Q: The target is a YCII-related domain-containing protein from Acidobacteriaceae, possibly just one domain of it, and the binder is a nanobody, numbered sequentially along its chain.

Target sequence: MKHYAMIFYPTRTLTPEEIQQRKVEIAVWVKQVQEMGVSLDPRGFGQPTANLSARGGEIVSQENSGGPTFSNIVFFDSSSEDQAMHIAKTHPGLRYGVTLVMREWTSPLETPAAP

Starting nanobody: QVQLVESGGGLVQAGGSLRLSCAASGNIFRYSIVGWYRQTPGSQRELVATIWFKKNRGAGNTNYVDSVKGRFTISGDNAKNTVYLQMSSLKPEDTAVYYCNLITYDKEEGKVGGYWGQGTQVTVSS

The predicted pose of the binder on its target:
């Protein structure tokens, strides 16, 4: 079982009609993913809380720093790379001006159990 | 309520071809996705191919798993309310029960429905 994150980067503003159409397409896509036996864990993001960096040995906080601008992340688990790729490739956002980046993730704080 | 009936399965030699059909009792060419799945005994159903239909269009956006790309083709016939899976260059590994799945959005209810057919056996002998 591998852990995936799909990260969504909007590249344009959608019309109200496009927003409504995307909602319908996403609802259908969500049901398809559920029929595959995969649970989706979507997370939306609000206003930035902080944008921090180091500059000349000091920590600075910047508004509108131009860091990664993504609209949401969807987490899911799958034991099949083909299934995970299919889930990503069929996401409706790809038809609505979204760049989708999918990454496998692991918890670096987890200690492997001895055999 | 939408009913799905698969047909076209059977016994075929390796390298042969079959065409599976999934006939629906209602309109499936509006905000719908049709998928073909297959299952062997003791395993979960696995997705094979999907076709996504937009409003008032018979042509759809298709996707395939890597193991069937170039060999299988999913298509729709709007006039017959039917989706096909054309299988070519069949291998013994393609032996399974094949299921049709429909997921469709009902605008009047604001709900998504999901439906399965009963399955059709495909057996590929070496």
């Amino acid at each position: 079982m591998k852990h995936y994150a799909m990260i969504f980067y909007p590249t344009r503003t959608l019309t109200p009609e496009e927003i409504q159409q995307r909602k319908v397409e996403i609802a259908v896509w969500v049901k398809q993913v559920q029929e595959m036996g995969v649970s989706l864990d979507p997370r939306g993001f609000g206003q930035p809380t902080a944008n921090l960096s180091a500059r000349g040995g000091e920590i600075v906080s910047q508004e509108n720093s131009g860091g990664p601008t993504f609209s949401n992340i969807v987490f899911f688990d799958s034991s099949s790379e083909d299934q995970a790729m299919h889930i990503a490739k069929t996401h409706p956002g790809l038809r609505y001006g979204v760049t989708l980046v999918m990454r496998e993730w692991t918890s670096p704080l987890e200690t492997p159990a001895a055999p | 309520q939408v009913q799905l009936v698969e047909s076209g399965g059977g016994l075929v030699q390796a390298g042969g071809s079959l065409r599976l059909s999934c006939a629906a009792s209602g309109n499936i060419f509006r905000y719908s996705i049709v998928g073909w799945y297959r299952q062997t005994p003791g395993s979960q159903r696995e997705l094979v191919a999907t076709i996504w239909f937009k409003k008032n269009r018979g042509a759809g956006n298709t996707n395939y798993v890597d193991s069937v790309k170039g060999r299988f083709t999913i298509s729709g016939d709007n006039a017959k309310n039917t989706v096909y899976l054309q299988m070519s260059s069949l291998k013994p590994e393609d032996t399974a029960v094949y299921y049709c799945n429909l997921i469709t959005y009902d605008k009047e209810e604001g709900k998504v429905g999901g439906y399965w057919g009963q399955g059709t056996q495909v057996t590929v002998s070496s």

How does the starting design sit?

A: Every structure and binding outcome here comes from computation, with nothing measured. The nanobody lies against a helical face of the target. Its Y31 and Y105 rest on target V24, while I33, W52, I103 and V112 surround target V28. Binder W116 hydrogen-bonds to target E35, and L47, T50 and N63 meet target H86 and T90. Each round mutates the baseline, meaning the best design so far.

Q: What happens with Y105M and G114F, both in CDR3?

A: Predicted binding is much weaker. Before, Y105 rests on target V24 and G114 only grazes target K31; afterward, the nanobody cannot be placed reliably. Losing one ring or crowding in another could be responsible, and the pair is dropped.

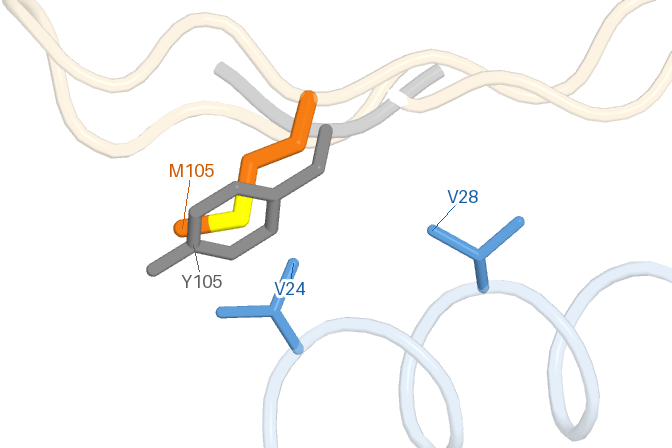
Y105M near target V24 and V28, with the old side chain gray, the new one orange and target residues blue. Each close-up shows one of several predicted models, with close polar atoms joined by dashes; the text goes by what most predictions agree on, which may be fewer bonds.

Q: And G114S alone?

A: It is predicted to be beneficial and enters the baseline. Serine lies against target K31 and hydrogen-bonds to E35, although binder V112 loses touch with target V28. A small hydroxyl-bearing side chain plausibly suits this charged spot, reaching the carboxylate while adding little bulk.

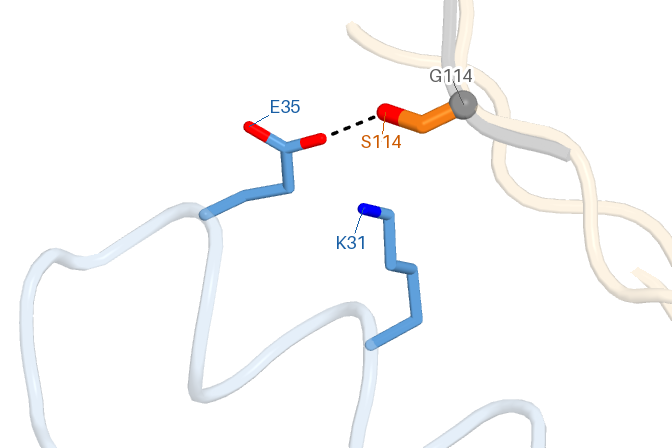
G114S beside target K31 and E35.

Q: What about Y31L in CDR1 with S114P?

A: The pair scores far below the baseline, with no dependable model of the complex. It replaces the ring on target V24 and removes the hydroxyl that bonds to E35. Proline also constrains the backbone, but the two effects cannot be separated.

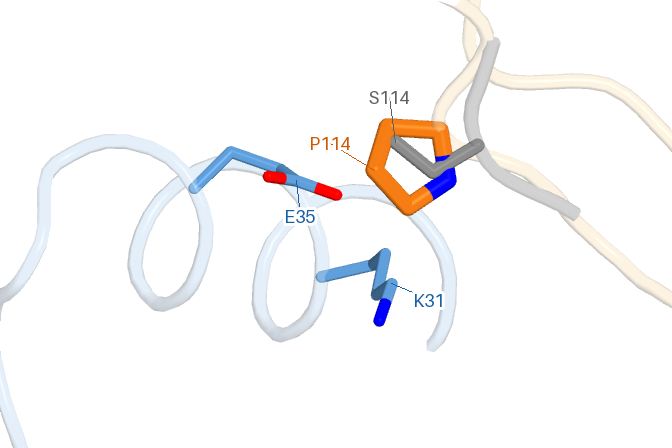
S114P with target K31 and E35.

Q: How does V112W in CDR3 fare?

A: It is predicted to destabilize the complex severely. Valine fits against target A27 and K31, whereas tryptophan leaves the binding arrangement uncertain. The likely reason is that an indole is too large to lie so close to the helix.

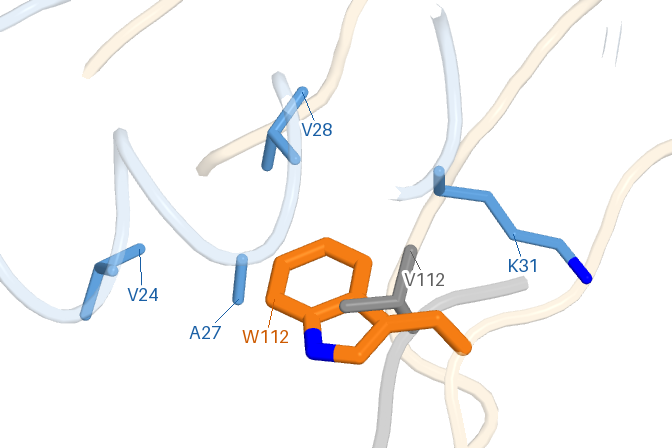
V112W among target V24, A27, V28 and K31.

Q: What do Y31F and S114G do together?

A: Predicted binding is weaker. F31 gives up tyrosine's contact with target V24 and only brushes V28, while G114 loses the hydrogen bond to E35. Undoing the earlier serine gain may be enough to explain this, so phenylalanine's share is unclear.

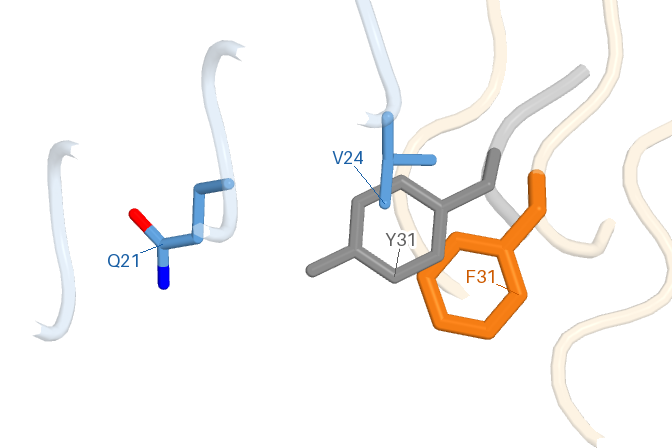
Y31F near target Q21 and V24.

Q: And I33W in CDR1 with S114L?

A: That combination is predicted to be strongly deleterious. I33 normally touches target V28 and Q32, and S114 meets K31 and E35, but the variant finds no reliable placement. Both side chains grow and the serine hydroxyl disappears, so crowding and a lost hydrogen bond are both candidates.

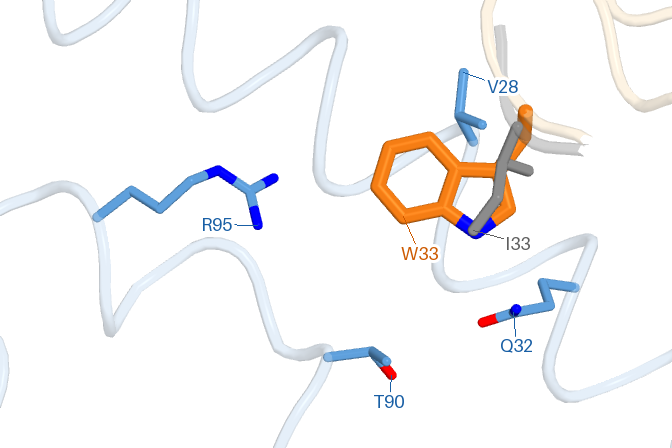
I33W with target V28, Q32, T90 and R95.

Q: What does S114A do by itself?

A: Predicted binding is far weaker, and the model no longer settles on a complex. Alanine lacks only the hydroxyl, which supports a role for the bond to target E35. Yet glycine also lacks it and still docks, so the contacts do not explain the size of this loss.

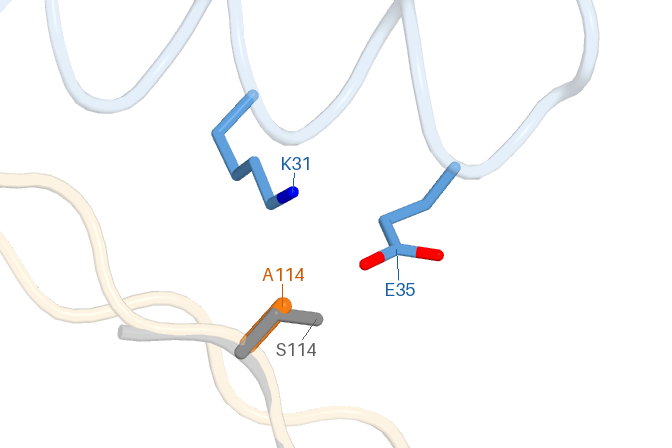
S114A next to target K31 and E35.

Q: How about N101L and I103L in CDR3?

A: They score well below the baseline, leaving no trustworthy pose. N101 had just skimmed target E35, while I103 had nestled among V28, K31 and Q32. Leucine may be too greasy beside the glutamate or the wrong shape at 103; this round cannot say which.

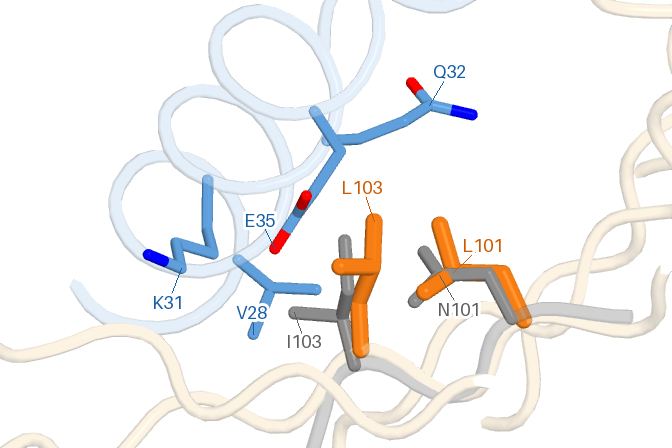
N101L and I103L with target V28, K31, Q32 and E35.

Q: What comes of I33M with K54L in CDR2?

A: The pair is predicted to stabilize the complex, and both carry forward. K54 had scarcely reached target E25, whereas leucine rests against E25 and R95. M33 keeps target Q32 but loses V28 in this model, and binder W52 gains contact with target W29. Leucine may cover the nonpolar stems of the two charged residues while removing a positive charge near R95, though neither mutation can claim the gain alone.

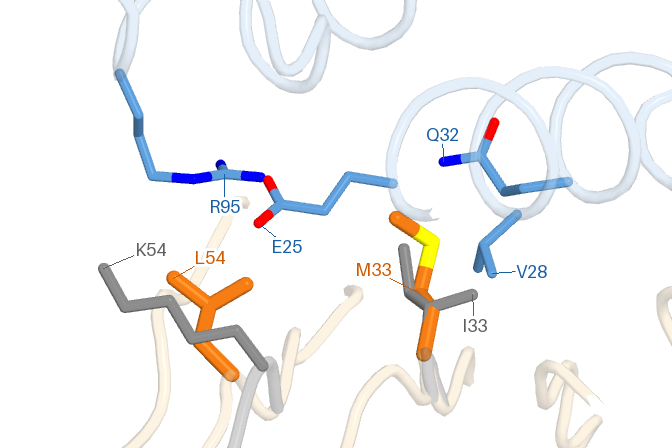
I33M and K54L with target E25, V28, Q32 and R95.

Q: And I103Y?

A: It scores below the baseline. Tyrosine keeps target K31 and Q32 and adds a hydrogen bond to E35, but loses V28. Elsewhere, binder R57 gains a salt bridge to target E25 while nearing the like-charged R95. Binder Y37 and L47 leave target M36, and T50 loses its hydrogen bond to H86. The larger ring seems to shift the interface, costing more than the new polar contacts return.

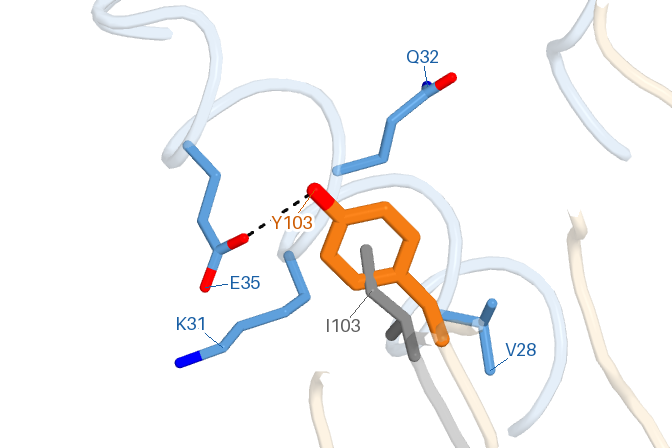
I103Y among target V28, K31, Q32 and E35.

Q: What about I103P?

A: Predicted binding drops sharply, with no credible docked structure. Proline probably cannot fill isoleucine's space among target V28, K31 and Q32, and it removes a backbone NH that may help hold CDR3 in shape.

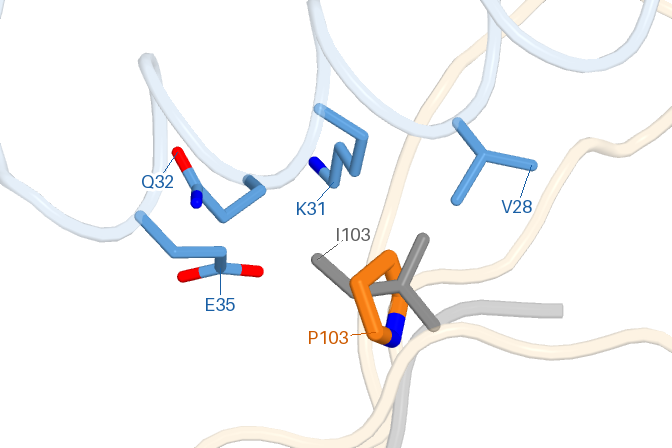
I103P with target V28, K31, Q32 and E35.

Q: How does Y31V turn out?

A: Predicted binding is stronger, so V31 joins the baseline. Valine keeps the contact with target V24 and adds E25, while binder V65 loses contact with target H86. An aromatic ring appears unnecessary here, and a compact branched side chain may sit more snugly against the helix.

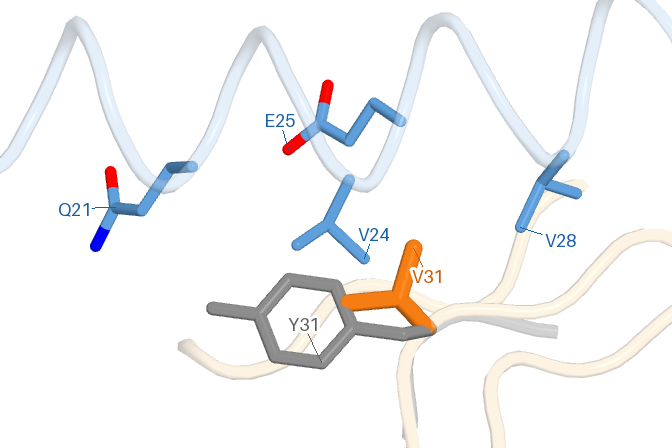
Y31V near target Q21, V24, E25 and V28.

Q: And G35E in CDR1 with L54I?

A: Together they are predicted to be highly deleterious, and the nanobody's position becomes uncertain. G35 had lightly touched target Q32, and L54 had lain against E25 and R95. Glutamate may force bulk and charge into a tight space, or isoleucine's different branching may spoil the fit at 54.

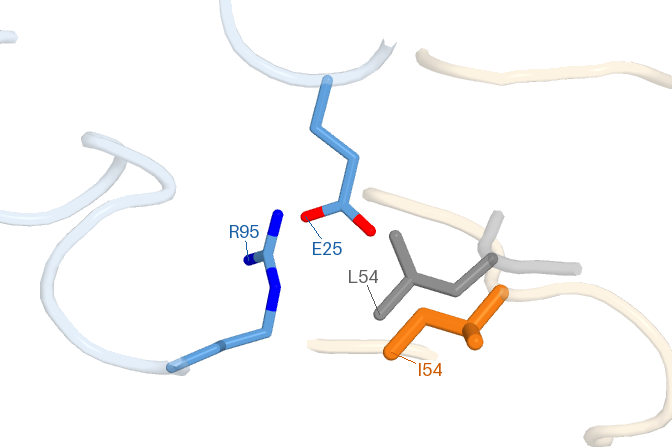
L54I beside target E25 and R95.

Q: What does G58A in CDR2 do?

A: It is predicted to be neutral and is not kept. Neither glycine nor alanine makes lasting contact with the target, which fits that result. Binder Y37 loses a hydrogen bond to target Q32, with little apparent cost.

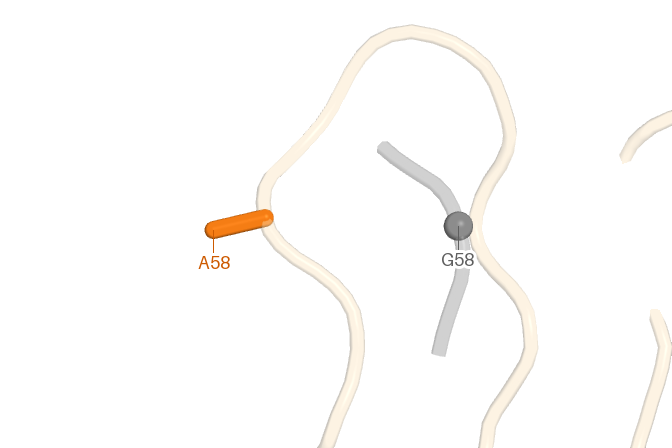
G58A, with no target residue close enough to be drawn.

Q: What about M33I with V112D?

A: Predicted binding is weaker. In the current baseline, M33 reaches target V28, Q32 and T90, and isoleucine keeps only the first two. D112 retains target K31 but loses valine's contacts with A27 and V28. Binder Y37 also loses its contacts with target Q32 and M36, as does N63 with H86. A charge probably suits the nonpolar A27 and V28 patch poorly, even beside a lysine, but the shorter reach at 33 may contribute too.

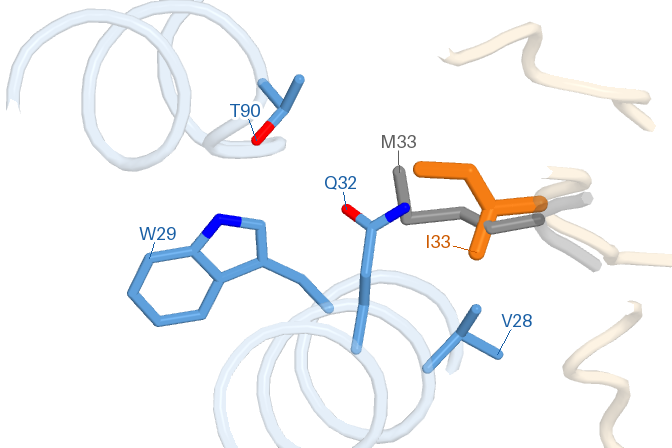
M33I with target V28, W29, Q32 and T90.

Q: Where does that leave the design?

A: The best design carries Y31V, I33M, K54L and G114S. Its predicted binding is much stronger than the starting design's, and its interface is modelled with confidence.

Final nanobody: QVQLVESGGGLVQAGGSLRLSCAASGNIFRVSMVGWYRQTPGSQRELVATIWFLKNRGAGNTNYVDSVKGRFTISGDNAKNTVYLQMSSLKPEDTAVYYCNLITYDKEEGKVGSYWGQGTQVTVSS

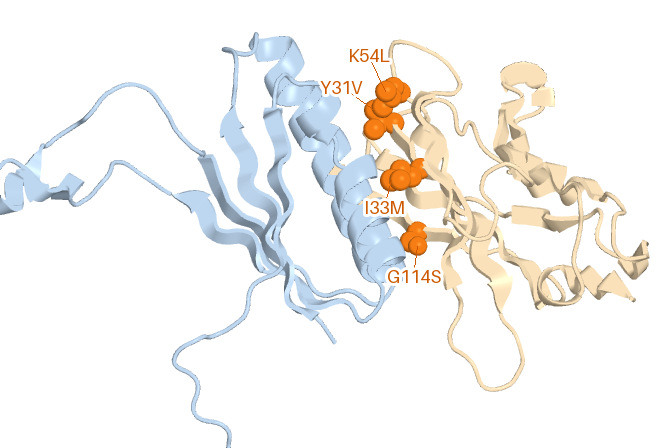
The whole final complex, target pale blue and binder pale orange, with side chains that differ from the start as orange spheres.

Q: What does this target want from a binder?

A: The predictions favor closely fitting hydrophobic side chains along the target helix from V24 to Q32. That means compact valines at binder 31 and 112, and isoleucine at 103. Methionine at 33 and leucine at 54 are favored as a pair, with L54 against target E25 and R95. At the polar edge, serine is the preferred residue at 114, where it joins W116 in hydrogen-bonding to target E35.

Several unmutated binder residues also carry the modelled interface. W52 spans target E25, V28, W29, P92 and R95, Y105 rests on V24, and Y37, L47, T50 and N63 together cover Q32, M36, H86, K89 and T90.

The predictions disfavor tryptophan at 112, tyrosine or proline at 103, and alanine at 114. Added bulk at 33 or 114 and acidic residues at 35 or 112 are suspect too, though they appear only alongside other mutations. A new hydrogen bond looks worthwhile only when the surrounding fit largely survives.